# Mutating a minibinder against a FabZ family dehydratase

The target is a 3-hydroxyacyl-ACP dehydratase of the FabZ family, from Lactobacillaceae.

Target sequence: MNISDLDGSTARSLLPHQYPMTFIDKIESFDRKQITCQKNVTINEPFFQGHFIDRPILPGCITLECVAQTAAYLYLGQSLLHVKSVNEVSDSQELAKHVGYLAGVNNFKFLKLVVPGDTLHITVVEKGAQPTAKLVQAKVINQNNDMVANGRILVTQK

Starting binder sequence: HLSDKEIIAEQYKDPRYVKWLLELAEQEPPPVTRLTIKEFIIQQFLDAYEANPESYSKEQKEFAKDLRKLYPEYQKQKEELLS

This is the structural model for those sequences.
Amino acid sequence: MNISDLDGSTARSLLPHQYPMTFIDKIESFDRKQITCQKNVTINEPFFQGHFIDRPILPGCITLECVAQTAAYLYLGQSLLHVKSVNEVSDSQELAKHVGYLAGVNNFKFLKLVVPGDTLHITVVEKGAQPTAKLVQAKVINQNNDMVANGRILVTQK
Amino acid sequence: HLSDKEIIAEQYKDPRYVKWLLELAEQEPPPVTRLTIKEFIIQQFLDAYEANPESYSKEQKEFAKDLRKLYPEYQKQKEELLS
């Protein structure tokens, strides 16, 4: 199956993240070694309480976390390619083995502020893989096709 | 007027902002990812500081010392988790 066919609620249930650290609203596309996810940035996010009252700006580390969750969906998408539905994977422990962790960040740059009303499109592309780690290229663009952030990340499954 | 990139860079110079980001990163459930994000936050401050230390206040210089102590602690914890 293609993981991008899941609705947002089902997709979110595949990751261990909970409020307020669940950021990916939906999976826009998936093709073997590439995935694009979407985050809508709203005024009600807890990060904007007191930061900054007259100038709400999403912290860059939250954008990096969105990239990490997108990379986790890439690995889950690869593990689901050979099944007809998520119901064929009855053991959540088996799915959890395919969730990747952000082990390194290389040359990751923030180029544009992220504010309420923005939509982020996060693309992660696998560039190389070893048995325990993958090098991926990340790109974040907004609703105007402006580059918000980009860089390379190292993702491990253990 | 400052560009977006310059505004972001200025935010990472503020010890109060960086402390808040480190607290926020503590909420990341996977410990390897949590430590990696904390390392990244510290690196943003320290890279800017080391490029132009004379533009930094006494408070910012003392904070840089604190961050230099924290960074290897996070690296060690992450190495233990990955071993």

None of these binders has been made or assayed, so all structures and outcomes are predictions.

## Round 1

What happens when the binder takes T to S at position 33 and I to L at position 37?

The pair is computed to be strongly unfavorable. In the starting binder's third helix, T33 touches target L102 and hydrogen bonds to its backbone, while I37 rests against target E65. Serine drops a methyl group and leucine shifts a branch, yet the variant has no reliable placement on the target. The starting design remains the parent sequence.

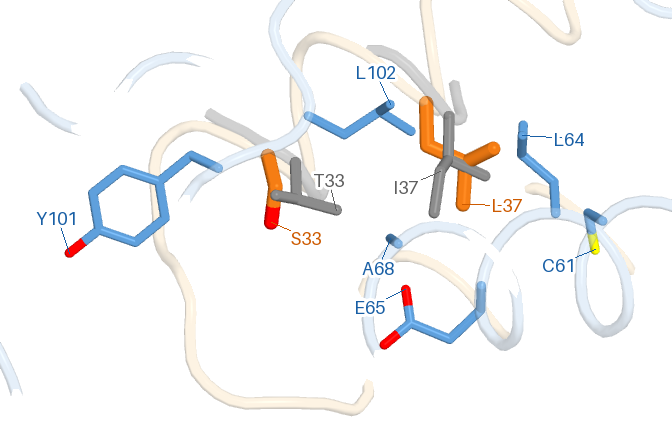
T to S at position 33 and I to L at position 37, overlaid on the parent's pose near target E65 and L102, with old side chains gray, new ones orange and target residues blue. These views use one predicted model apiece and draw its polar contacts as dashes; the description keeps to bonds found in a majority of the models.

## Round 2

How does the binder fare with Y to F at position 17, I to L at position 37 and Q to E at position 77?

The modelled interaction gets stronger, and this becomes the parent sequence. Binder residue 17, in helix 2, moves from target H51 and F52 to P59, a plausible partner for a nonpolar ring. Binder L37 reaches target L64 as well as E65, while position 77 makes no lasting contact in either form. Binder F40 gains target C61, and binder W20 loses target H51 and P59.

No single mutation can take the credit, but leucine's acceptance here casts suspicion on the serine in round 1.

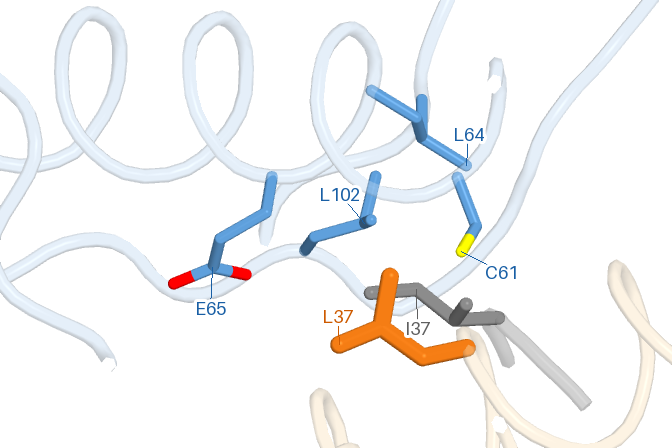
I to L at position 37, beside target C61, L64, E65 and L102.

## Round 3

What follows from Q to L at position 11 with E to A at position 54?

The binder is far less likely to bind, by the model, and both mutations are dropped. Its Q11, in helix 1, lies against target I57, whereas its loop residue E54 has no stable target partner. Losing the interface amide may matter, but the variant's position is too uncertain to tell.

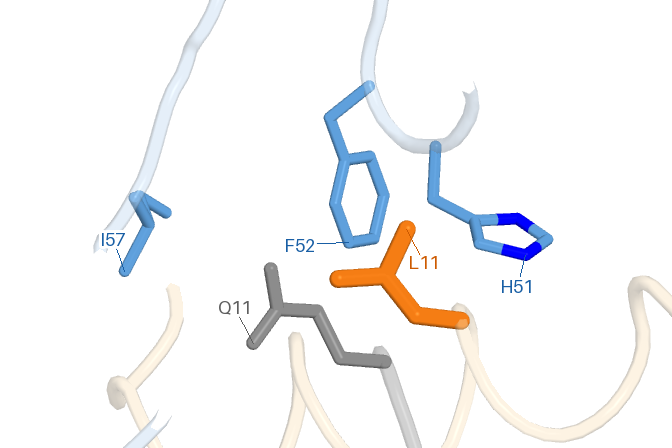
Q to L at position 11, overlaid on the parent's pose near target H51, F52 and I57.

## Round 4

What is the effect of D to Y at position 4 and L to Y at position 24?

The calculation strongly disfavors them, so the parent sequence stands. Binder D4 touches target L113 and hydrogen bonds to its backbone, and binder L24 meets target M21. Either tyrosine might be hard to accommodate, but no dependable complex emerges to show which.

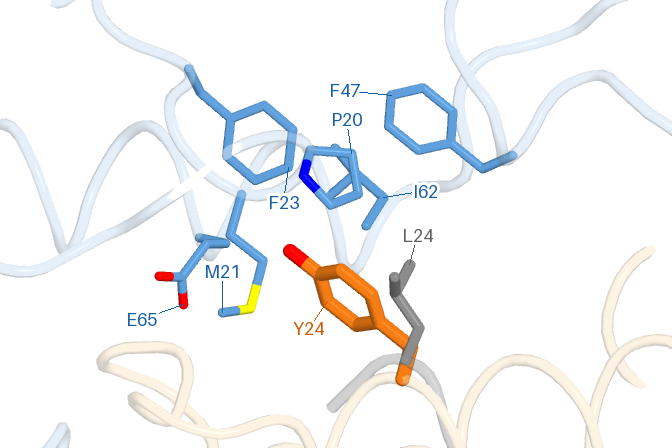
L to Y at position 24, among target M21, F23, F47 and I62.

## Round 5

How do Q to V at position 11, V to T at position 32 and L to I at position 82 play out?

The modelled interaction gets much weaker, without a convincing bound arrangement, and none is kept. In the parent, Q11 contacts target I57, V32 contacts target Y101 and A103, and L82 contacts target T156. As in round 3, an aliphatic residue replaces the glutamine, though the accompanying mutations obscure its role.

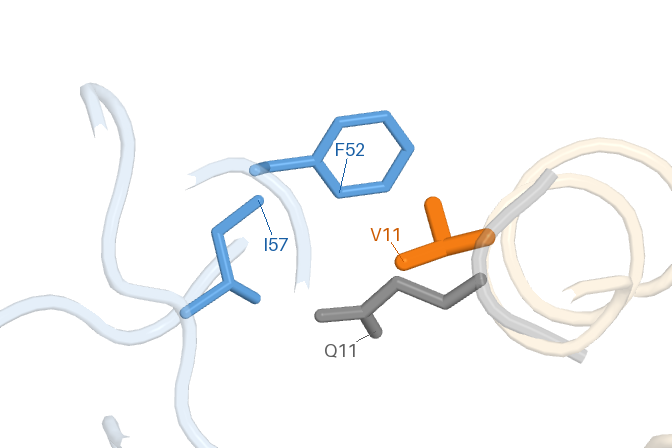
Q to V at position 11, overlaid on the parent's pose near target F52 and I57.

## Round 6

What comes of E to R at position 28 and L to D at position 37?

They are computed to be highly unfavorable and are discarded. Binder E28 hydrogen bonds to target H17 near target E65, and binder L37 sits against target L64 and E65. The new contacts cannot be trusted, but aspartate would plausibly be repelled by that glutamate, and arginine may forfeit the histidine bond.

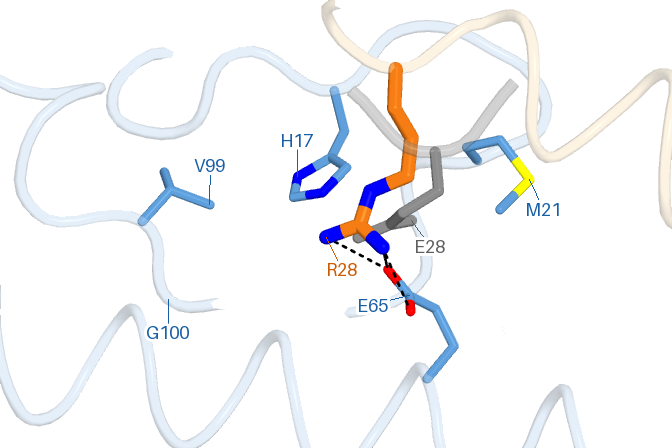
E to R at position 28, near target H17, M21 and E65.

## Round 7

Which way do L to F at position 21 and P to V at position 29 move the prediction?

The modelled interaction gets weaker, and the parent sequence stays. Binder residue 21 keeps target C61 but loses P59, and residue 29 keeps target P16 but loses H17. Binder Q11, Y12 and F17 gain contacts, while L37, F40 and I41 lose some, suggesting that the mutations unsettle helix 3.

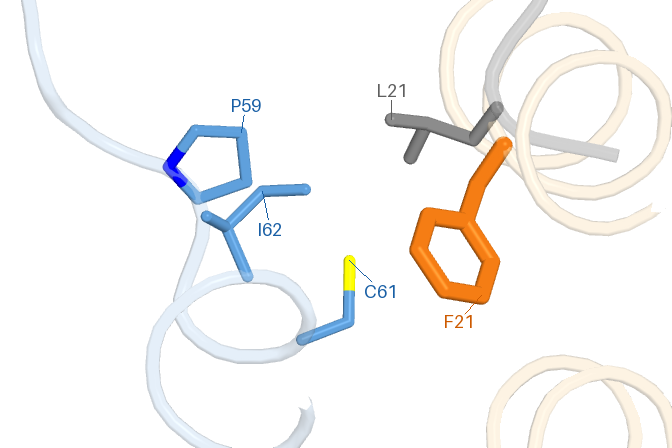
L to F at position 21, beside target P59, C61 and I62.

## Round 8

What does L to F at position 24 do?

It is favored by the calculation and joins the parent sequence. Where leucine touches only target M21, phenylalanine reaches from helix 2 to target P20, M21, F23, P46, F47 and I62. The ring appears to fill a hydrophobic pocket. Ring size alone is therefore unlikely to explain round 4, leaving the tyrosine hydroxyl or the mutation at position 4 as suspects.

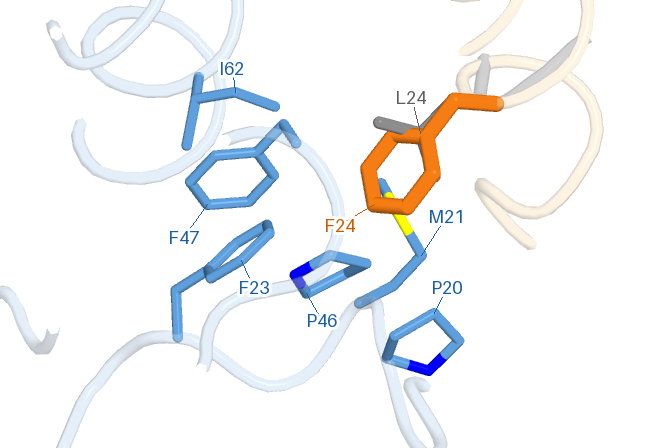
L to F at position 24, among target P20, M21, F23, P46, F47 and I62.

## Round 9

What results from Y to F at position 12, F to M at position 17 and L to M at position 82?

This variant is much less likely to bind, by the model, and is set aside. Binder Y12 hydrogen bonds to the backbone of target G60 and C61, binder F17 covers target P59, and binder L82 only grazes target A103 and T156. Removing the hydroxyl at 12 or the ring at 17 could be costly, but there is no credible docked structure to settle it.

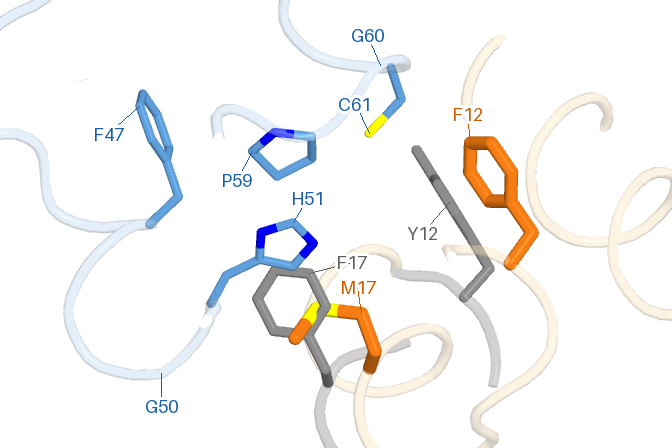
Y to F at position 12 and F to M at position 17, near target P59, G60 and C61.

## Round 10

How does the binder respond to Q to S at position 11 and T to F at position 33?

The pair is computed to be unfavorable and is not retained. Binder residue 11 trades glancing contact with target I57, L58 and P59 for H51 and F52. Binder F33 spreads across target H17, E65, A68, Y101 and L102 but loses threonine's backbone hydrogen bond, while binder V32 and L37 lose contacts. The ring may gain its surface at its neighbors' expense.

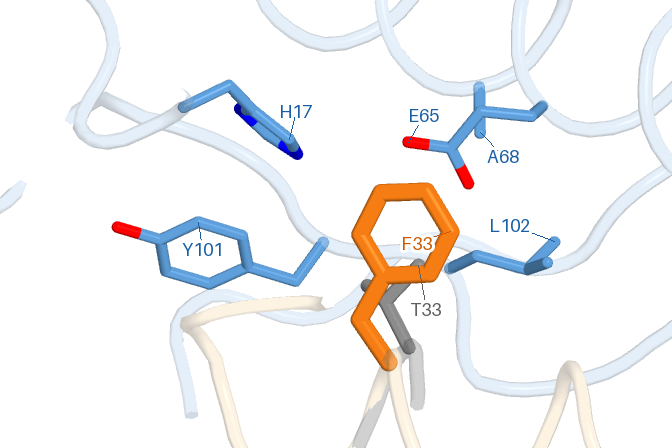
T to F at position 33, among target H17, E65, A68, Y101 and L102.

## Round 11

What about Q to M at position 11 with I to E at position 41?

The calculation disfavors them, leaving the parent sequence unchanged. Binder M11 settles against target F52 and I57, and binder E41 still meets target C61, but binder Y12 loses its bond to that cysteine's backbone. Putting a charge where isoleucine sat is a plausible cost, though it is not isolated.

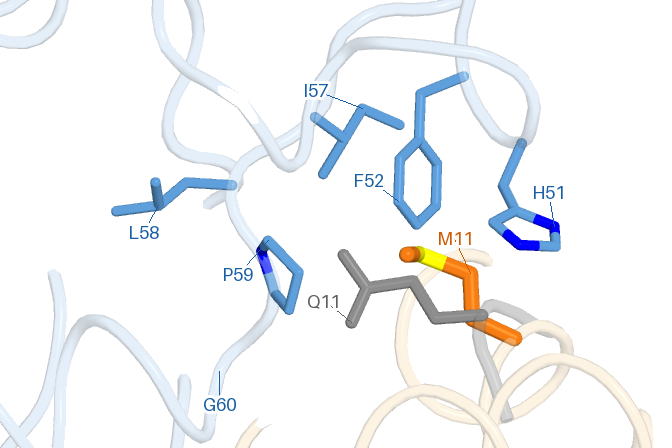
Q to M at position 11, near target F52, I57 and P59.

## Round 12

How does E to V at position 28 affect the binder?

The modelled interaction gets weaker, so glutamate stays. Valine in this binder loop touches target M21 and E65 and removes the like-charge pairing with the latter, but gives up the hydrogen bond to target H17. That bond seems to outweigh the repulsion.

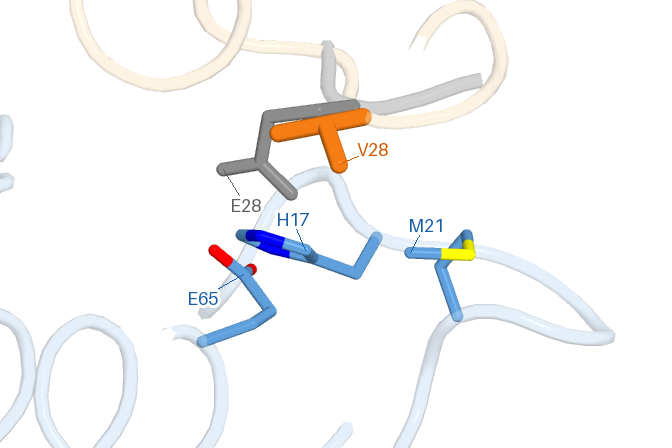
E to V at position 28, beside target H17, M21 and E65.

## Round 13

What do I to Q at position 7 and P to N at position 30 bring?

The binder is more likely to bind, by the model, and both enter the parent sequence. Binder Q7 keeps contact with target L113 and hydrogen bonds to target R55, which isoleucine merely touches. Binder N30 lies against target Y101, as proline does. An amide suits arginine's hydrogen bond donors, which may explain the gain, although the two mutations are not separated.

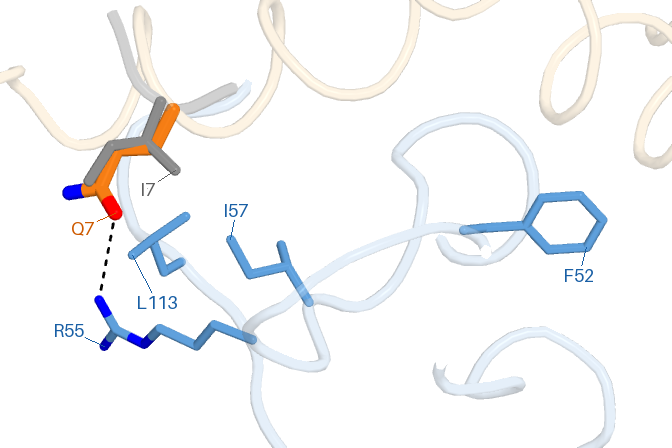
I to Q at position 7, near target R55 and L113.

## Round 14

Where do I to R at position 8 and Q to M at position 11 leave the design?

The modelled interaction is about the same, and neither is adopted. Binder R8 preserves contact with target F110 and L113 and adds a hydrogen bond to the F110 backbone. Binder M11 touches target I57 without glutamine's backbone bond, and binder Y12 loses its bond to target C61. Gains and losses may cancel.

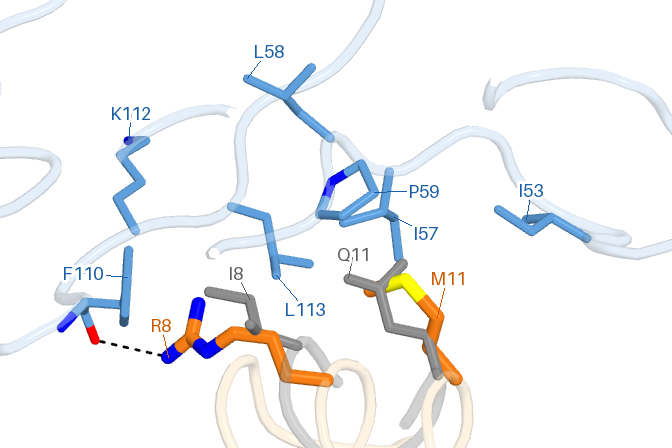
I to R at position 8 and Q to M at position 11, near target I57, F110 and L113.

## Round 15

What if Q to M at position 11 comes with E to Q at position 28?

This combination is computed to be unfavorable and is dropped. Binder M11 again replaces a hydrogen bond to target I57 with simple contact, and binder residue 28 switches its bond from target H17 to E65. Since methionine is tolerated in round 14, the switch is the likelier cause.

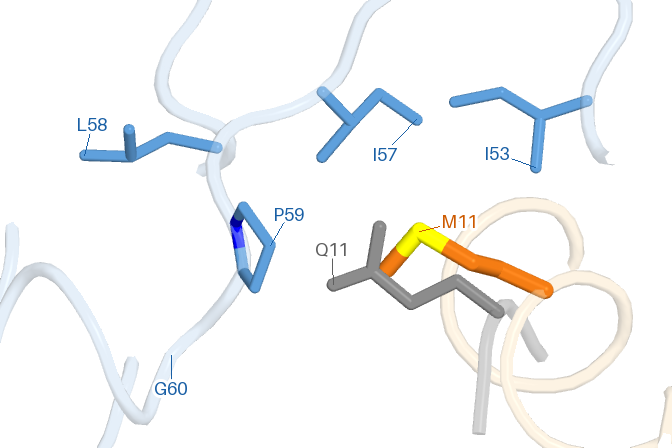
Q to M at position 11, beside target I57, L58 and P59.

## Round 16

How do D to N at position 14, R to D at position 16 and E to Q at position 28 compare with the parent sequence?

They are disfavored by the calculation, and the parent holds. Binder residue 14 loses a faint contact with target F52, and residue 16 loses equally faint ones with target H51 and F52. Binder Q28 again bonds to target E65 instead of H17, supporting the inference that the histidine bond matters.

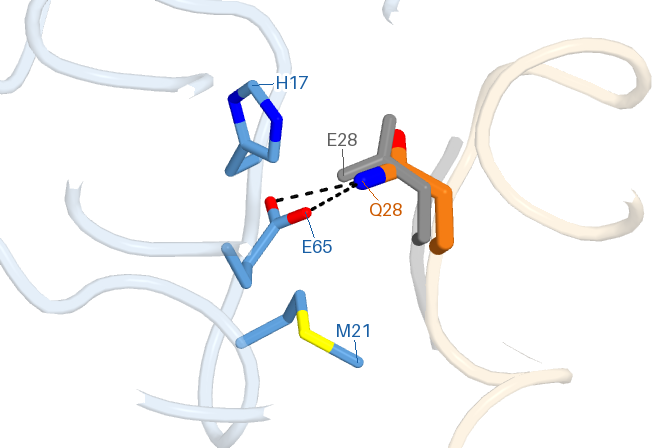
E to Q at position 28, beside target H17, M21 and E65.

## Round 17

What happens with T to V at position 36 and F to V at position 40?

The binder is about as likely to bind, by the model, and the parent sequence is retained. Binder V36 touches target L102 and A103 without threonine's bonds to their backbone. Binder V40 keeps target L64 and F110 but loses C61, which binder L37 picks up. Binder Y12 also loses its bonds to target G60 and C61. The contacts do not explain why these losses cost so little.

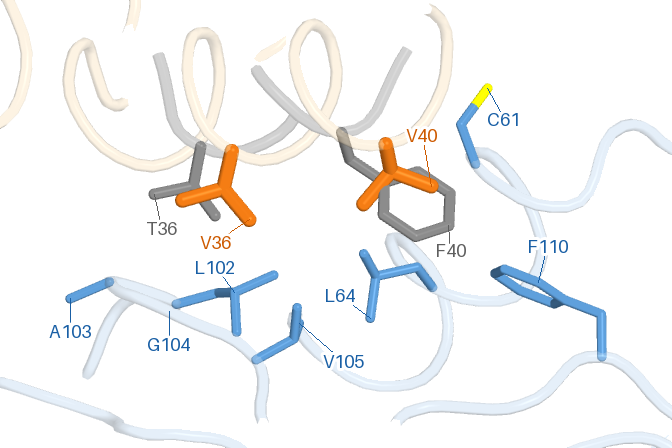
T to V at position 36 and F to V at position 40, near target L64, L102, A103 and F110.

## The resulting design

The best design comes from round 13 and is far more likely to bind than the start, by the model. It carries F17, L37 and E77 from round 2, F24 from round 8, and Q7 and N30 from round 13.

Final binder sequence: HLSDKEQIAEQYKDPRFVKWLLEFAEQEPNPVTRLTLKEFIIQQFLDAYEANPESYSKEQKEFAKDLRKLYPEYQKEKEELLS

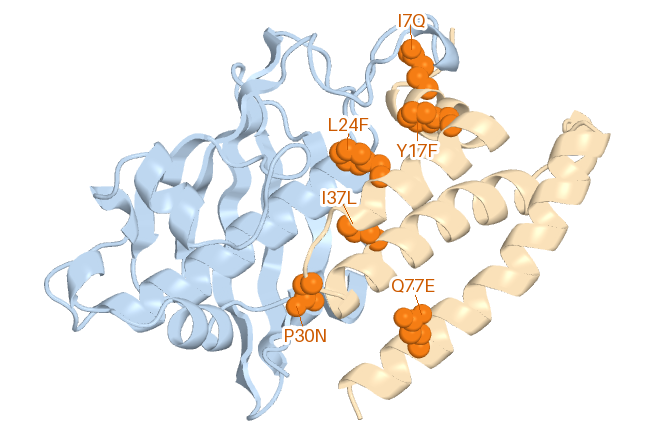
The whole final complex, with the target pale blue, the binder pale orange and side chains that differ from the start as orange spheres.

## What this target wants from a binder

The predictions favor a hydrophobic center. The clearest case is phenylalanine at binder position 24, in the pocket around target M21, F47 and I62. Binder F17, L21, L37 and I41 extend the nonpolar surface over target P59, C61 and L64, though their evidence comes from combined mutations.

Around that center, the predictions favor specific polar partners, especially binder E28 for target H17. Less directly, they support binder Q7 for target R55 and binder T33 for the backbone of target L102. Binder positions 8, 36 and 40 appear more tolerant.

The calculations advise against replacing binder E28 merely to relieve repulsion. They also disfavor the combinations that put an acid at position 37 or 41, or a bulky ring at position 21 or 33.